Researcher: How does a small helical binder grip a surface where exposed leucine, valine and aromatic side chains lie among arginines and aspartates? It has to cover the greasy patches without stranding the charges. The target is a histidine phosphatase family protein: MNPSSVRVLLVTPPLDEAGRQGRFTAGGPFALDTGLWAGRTLDEVAAADPDAVRAWLTDPGYAPPGGESVEDLVARAGQWLEGLAPGTHRTAAEQAFVRAAVVYALRLPAPAFWRLDARPGTLTELSGRAGRWNLRLGRPEAG

The starting minibinder has 63 residues: DEEEEEVEELYDELLEAFGDDVNFEVKQMIRARLESAAEEGGKPREAFEYLLKVFRRIFASSQ

Predicted starting complex, target first:
């Protein structure tokens, strides 16, 4: 039996104050770094740069000024997953990080990031070893 | 509450137009923005009109 197995329970927390206001949240190790968009709403970003929201939603290589792209986040989530020691890990992570981890784990194309949901209050389970990951659907909500 | 009903109607209009084009995070941001606009004593309709313009620009020009 190979003791190198990793089990990861990613718990999407409730929205913080910025999220409850529809504003981009500050980055962090388990969140998308939105750079200078942090604290702004979608319409405020669009008012400053009319094409920015389109680029963000349609170009996985686009990064908000001072922030990271979806492709950057997928790579960073993957590096984090591959660096975990054997055993079970339970980590709070914002929904964007969770979705990026799933994109990496299943080797999905980056645009799939926008076709996934990891709603506040839910749990996402990944298991794997040596770069091979499984996603487990149908888990009870995080509690 | 009349503010909650207005926000619900405006949200439903945006989703009817663009709900199939966006995921939950974007829908959540839209709803939270409309709710915040109503709470701030502003007009959620103004936020709605801006968001409609944003998403029309993104999705109405696709080929």
């Amino acid at each position: 039996m190979n003791p190198s197995s990793v089990r990861v329970l990613l718990v999407t927390p409730p929205l913080d104050e910025a999220g409850r206001q529809g504003r981009f949240t500050a980055g962090g190790p388990f969140a998308l770094d939105t750079g200078l968009w942090a604290g702004r709403t979608l319409d405020e970003v669009a008012a400053a740069d009319p094409d920015a929201v389109r680029a963000w939603l349609t170009d996985p290589g686009y990064a908000p000024p001072g922030g990271e792209s979806v492709e950057d986040l997928v790579a960073r989530a993957g590096q984090w997953l591959e660096g975990l020691a054997p055993g079970t890990h339970r980590t709070a992570a914002e929904q964007a990080f969770v979705r990026a981890a799933v994109v990496y784990a299943l080797r999905l194309p980056a645009p799939a990031f926008w076709r996934l949901d990891a709603r506040p209050g839910t749990l996402t389970e990944l298991s794997g070893r040596a770069g091979r990951w499984n996603l487990r659907l149908g888990r009870p909500e995080a509690g | 509450d009349e503010e909650e009903e207005e926000v619900e109607e405006l949200y439903d209009e945006l989703l009817e137009a663009f709900g199939d084009d966006v995921n939950f995070e974007v829908k959540q941001m839209i709803r939270a923005r409309l709710e915040s606009a109503a709470e701030e004593g502003g007009k959620p309709r103004e936020a709605f009109e801006y968001l409609l313009k944003v998403f029309r620009r993104i999705f109405a020009s696709s080929q």

Modeller: Its second and third helices face that surface. All structures and binding effects here are predictions, with no binder made or tested.

Researcher: The starting design is our reference. What does F24->P do, early in the binder's helix 2? The phenylalanine lies against target D117, R119 and P120, and its backbone hydrogen-bonds to D117.

Modeller: It underperforms badly in silico. Proline still touches D117 but has no amide hydrogen to donate, which probably explains the lost bond. Nearby, binder N23 loses its hydrogen bond to the target's L116 backbone.

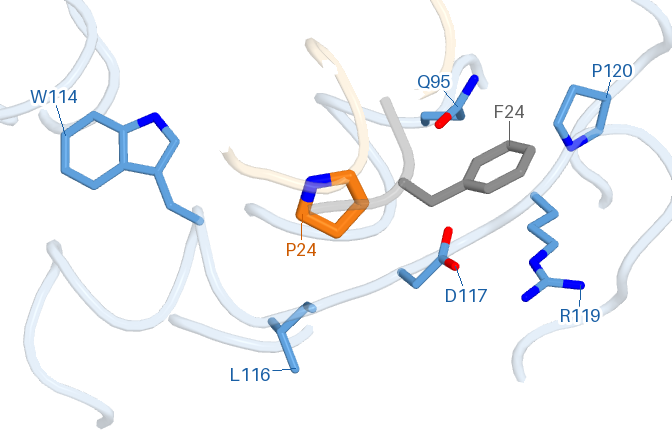
F24->P near target D117, R119 and P120, with the old side chain gray, the new one orange and target residues blue. These views use one predicted model apiece and draw its polar contacts as dashes; only those that persist from model to model count as bonds in the text.

Researcher: And E25->D with Q28->S? E25 touches target Q95 and forms a salt bridge with R99, while Q28 rests on target L15.

Modeller: The modelled interface deteriorates sharply. Aspartate keeps the bridge, but serine only grazes target Q95, and the binder shifts, breaking the hydrogen bonds at its positions 23 and 24. Either shorter side chain could be responsible.

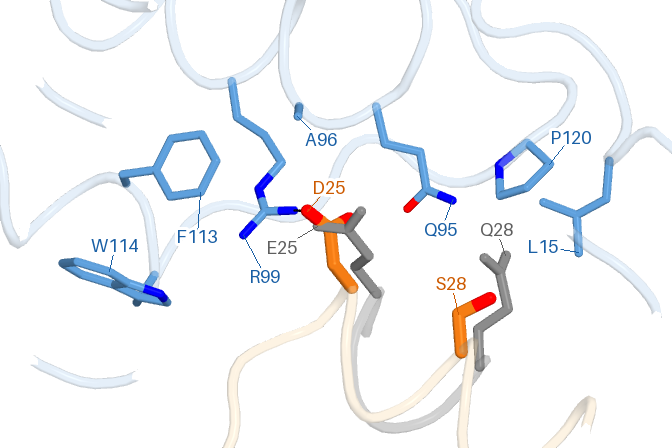
E25->D and Q28->S near target L15, Q95 and R99.

Researcher: What about E25->F with I30->T? That replaces the partner of target R99 and an isoleucine that only brushes target L42.

Modeller: The pair is predicted to be strongly deleterious. The new ring settles among the target's F24, W56 and W114, threonine finds no steady partner, and the pose moves. The aromatic contacts may come at the cost of the original alignment.

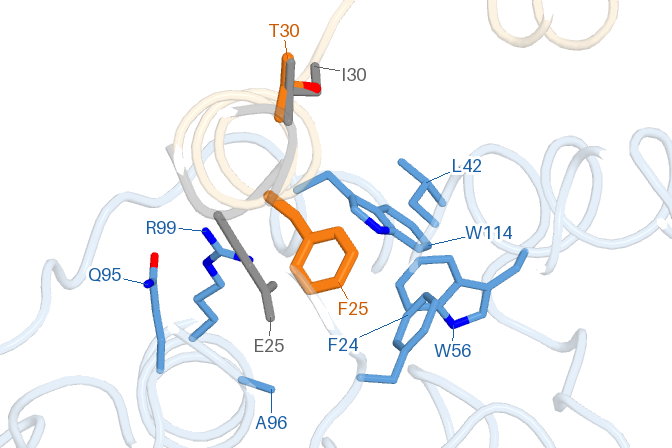
E25->F and I30->T near target F24, L42, W56, R99 and W114.

Researcher: How does F24->D fare, replacing the ring beside target D117, R119 and P120?

Modeller: It underperforms in silico. Aspartate keeps the backbone bond and gains a salt bridge to R119, but leaves P120 and sits close to the negative D117. Repulsion and lost packing plausibly outweigh the bridge.

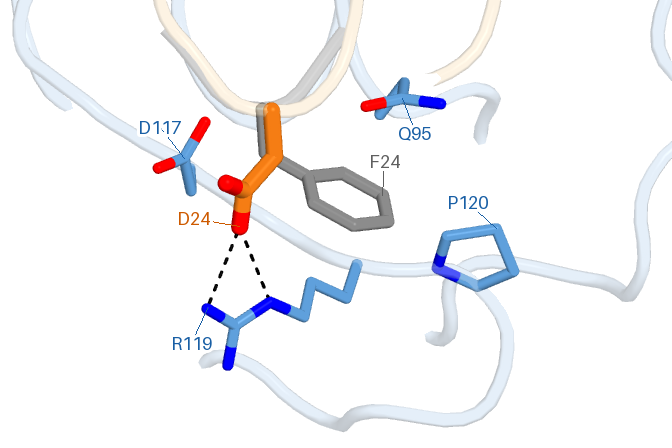
F24->D beside target D117, R119 and P120.

Researcher: Take M29->T with I58->W. The methionine nestles against the target's F24 and L42, and the isoleucine, in helix 3, against its V53 and R54.

Modeller: This is predicted to be highly deleterious. No reliable binding arrangement emerges, so the contacts cannot tell us which substitution is responsible.

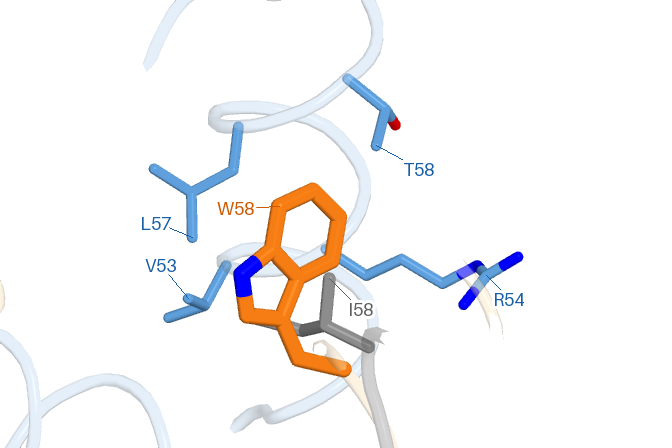
I58->W near target V53, R54 and L57.

Researcher: Suppose M29->F, at that same patch, comes with V54->I, where the valine touches target A46 and V53?

Modeller: The modelled interface deteriorates greatly. Phenylalanine meets target G22, T41, L42 and D43, and isoleucine meets D43 and A47. The binder shifts and loses its hydrogen bonds to target L116 and D117, perhaps because the added bulk does not fit.

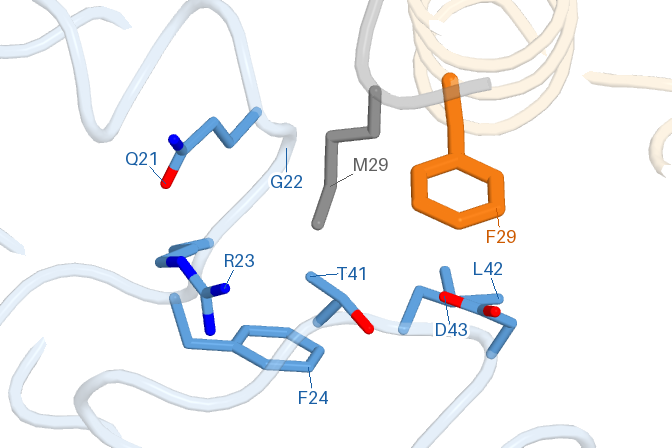
M29->F near target G22, F24, T41, L42 and D43.

Researcher: What does E25->M do alone, in place of the glutamate at target Q95 and R99?

Modeller: It underperforms in silico by a wide margin. Methionine goes to target W56 and W114, the pose moves, and the same hydrogen bonds break. The salt bridge may help hold this end of the helix in register.

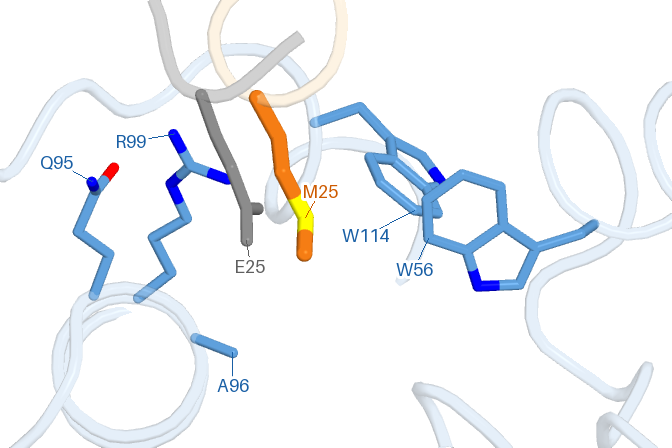
E25->M near target W56, R99 and W114.

Researcher: And E25->M together with F24->N, changing the neighbours that contact target R99 and D117?

Modeller: That is predicted to be neutral, so the reference stays. In a shifted pose, methionine touches target W56, asparagine makes only glancing contacts, and binder V26 gains target L42, W56 and L57. Asparagine thus offsets the methionine penalty, possibly by allowing different packing, and the salt bridge is not indispensable.

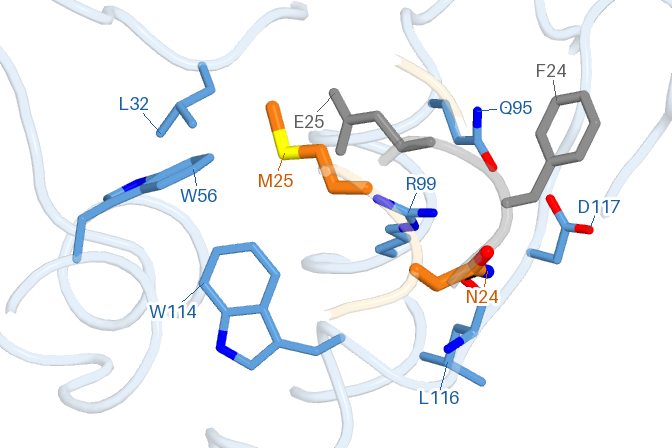
E25->M and F24->N near target W56, R99, W114 and D117.

Researcher: Further along helix 2, what about A32->Y with S36->D? The alanine touches target R20 and Q21, and the serine touches Q21.

Modeller: The modelled interface deteriorates markedly. Tyrosine reaches target L15 and R20, aspartate lands near the negative target E17, and the binder is displaced. Crowding, repulsion or both could account for it.

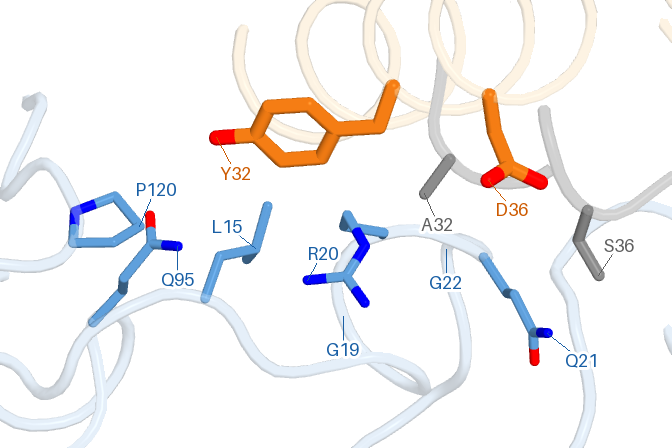
A32->Y and S36->D near target L15, R20 and Q21.

Researcher: In helix 3, how do Y50->H and R57->K fare? The tyrosine lies on target D43. The arginine touches target P50, hydrogen-bonds to its backbone and pairs with target D51.

Modeller: They outperform the reference in silico, and both are carried forward. Histidine stays on D43, now joined by binder L51 and V54. Lysine keeps P50 and gives up the salt bridge, while a hydrogen bond involving the backbone forms with target R54. The helix may seat more closely, though neither substitution can take sole credit.

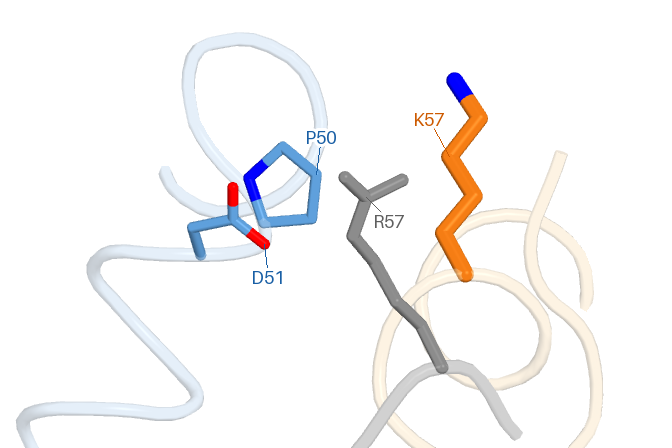
R57->K near target P50 and D51.

Researcher: On this new reference, what does S36->A do at target Q21?

Modeller: It is predicted to be deleterious. Alanine still touches Q21, so the contacts leave this unexplained. The hydroxyl may simply suit that polar neighbour.

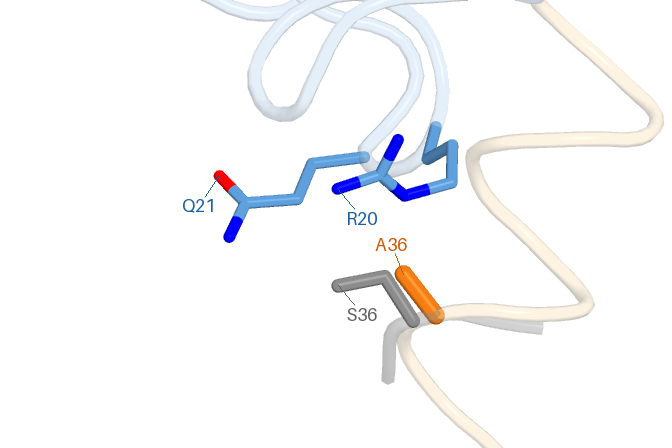
S36->A beside target R20 and Q21.

Researcher: And L51->R, where the leucine now rests against target D43?

Modeller: It underperforms severely in silico, and the complex can no longer be placed with confidence. Despite the opposite charge nearby, arginine may disrupt packing that leucine supplies within the binder.

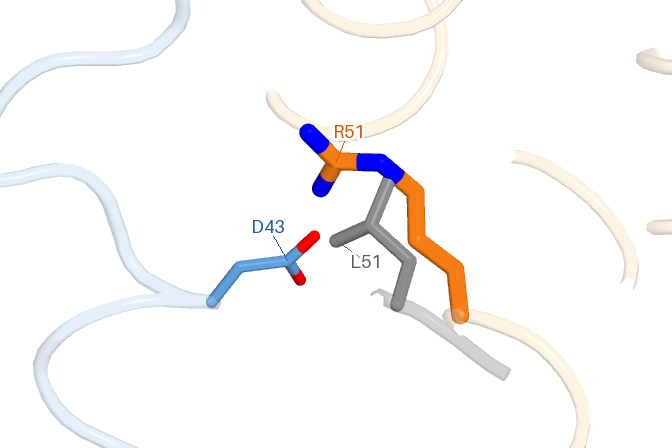
L51->R near target D43.

Researcher: What about F24->M with A32->G? In this reference the ring touches target D117 and R119, and the alanine touches target R20.

Modeller: The modelled interface deteriorates substantially. Methionine runs along target W114 to D117, with a backbone-to-backbone hydrogen bond to W114, while glycine scarcely meets the target. Contacts with target L15, Q21 and T41 disappear. Glycine may loosen the helix, but its effect is not isolated.

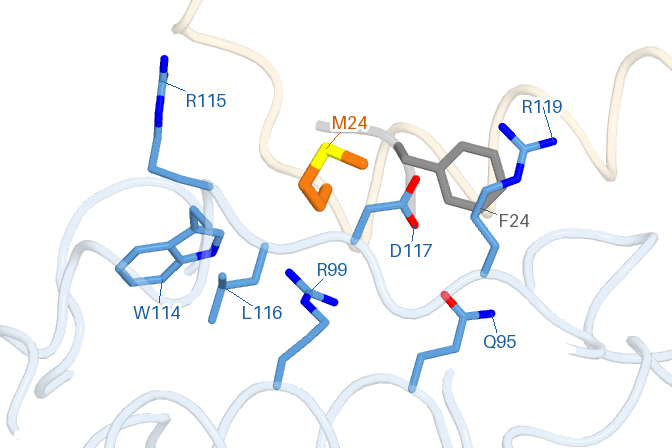
F24->M near target W114, R115, L116 and D117.

Researcher: How does A32->L do by itself, against target R20?

Modeller: It is predicted to be very deleterious. Leucine keeps R20 and reaches target L15, but binder Q28 loses its own contact with L15. The larger side chain probably crowds a spot that suits alanine.

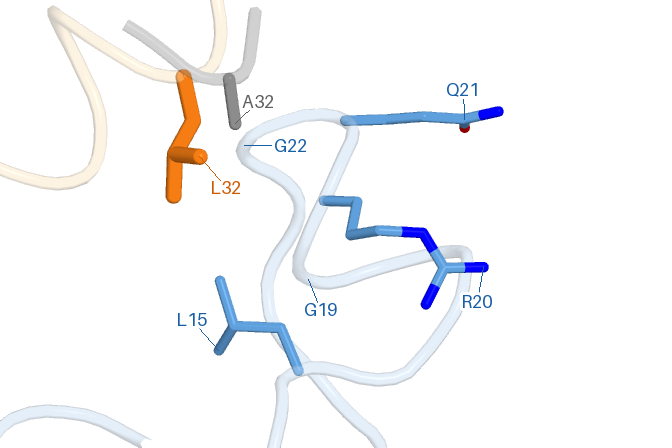
A32->L near target L15, R20 and Q21.

Researcher: And E13->M, in helix 1, where the glutamate has no steady target partner?

Modeller: It is predicted to be beneficial and joins the reference. Methionine has no lasting contact either, so the interface offers no explanation. An effect on the binder's own fold or charge is possible.

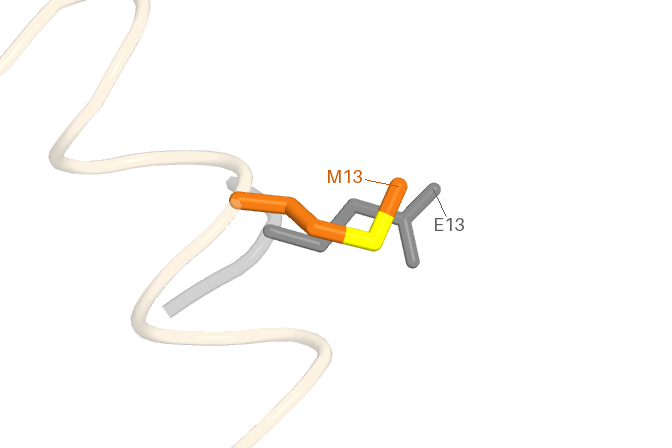
E13->M, with no target residue close enough to draw.

Researcher: What does a round with I58->V give, at target V53 and R54?

Modeller: The modelled interface is essentially unchanged in quality, and the reference keeps isoleucine. Valine retains both partners and adds target P50, while helix 2 loses contacts with target L42, W114 and L116. The gains and losses appear to cancel.

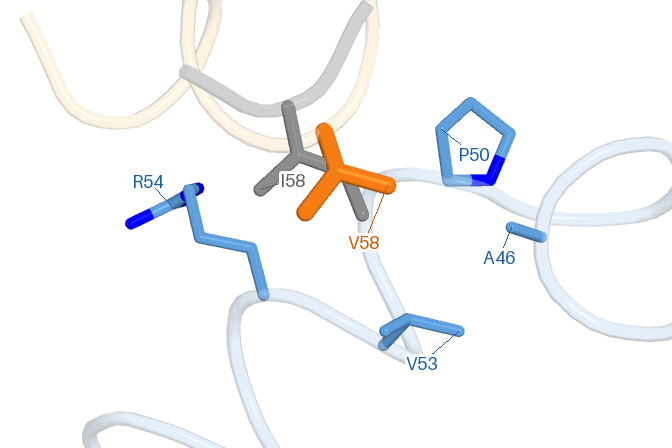
I58->V near target P50, V53 and R54, with the old binder laid onto the new pose.

Researcher: Which design comes out best overall?

Modeller: The one carrying E13->M, Y50->H and R57->K. It far outperforms the start in silico, with a confidently predicted interface. Its sequence is: DEEEEEVEELYDMLLEAFGDDVNFEVKQMIRARLESAAEEGGKPREAFEHLLKVFRKIFASSQ

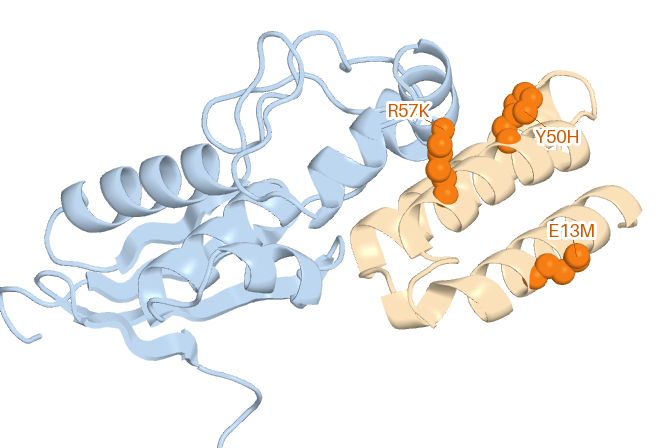
The final complex, with the target pale blue, the binder pale orange and the changed side chains as orange spheres.

Researcher: So what does this target want from a binder?

Modeller: The predictions favor an anchor at the start of helix 2, with binder N23 and F24 hydrogen-bonded to target L116 and D117, E25 paired with target R99, and V26 on target W114. Further along, they favor flexible M29 against the target's F24 and L42, small A32 at target R20, polar S36 at target Q21, and positive R33 at target D43.

In helix 3, they favor binder H50 hydrogen-bonded to that same aspartate, with L51 and V54 packed beside it and lysine at 57. Either isoleucine or valine suits position 58, against target V53 and R54. Away from the interface, methionine is preferred to glutamate at 13.

They argue against proline or aspartate at binder position 24, methionine at 25 without a compensating change, bulk at 32, alanine at 36 and arginine at 51. A new contact or salt bridge is not enough, and the substitutions that displace helix 2 usually lower the predicted binding.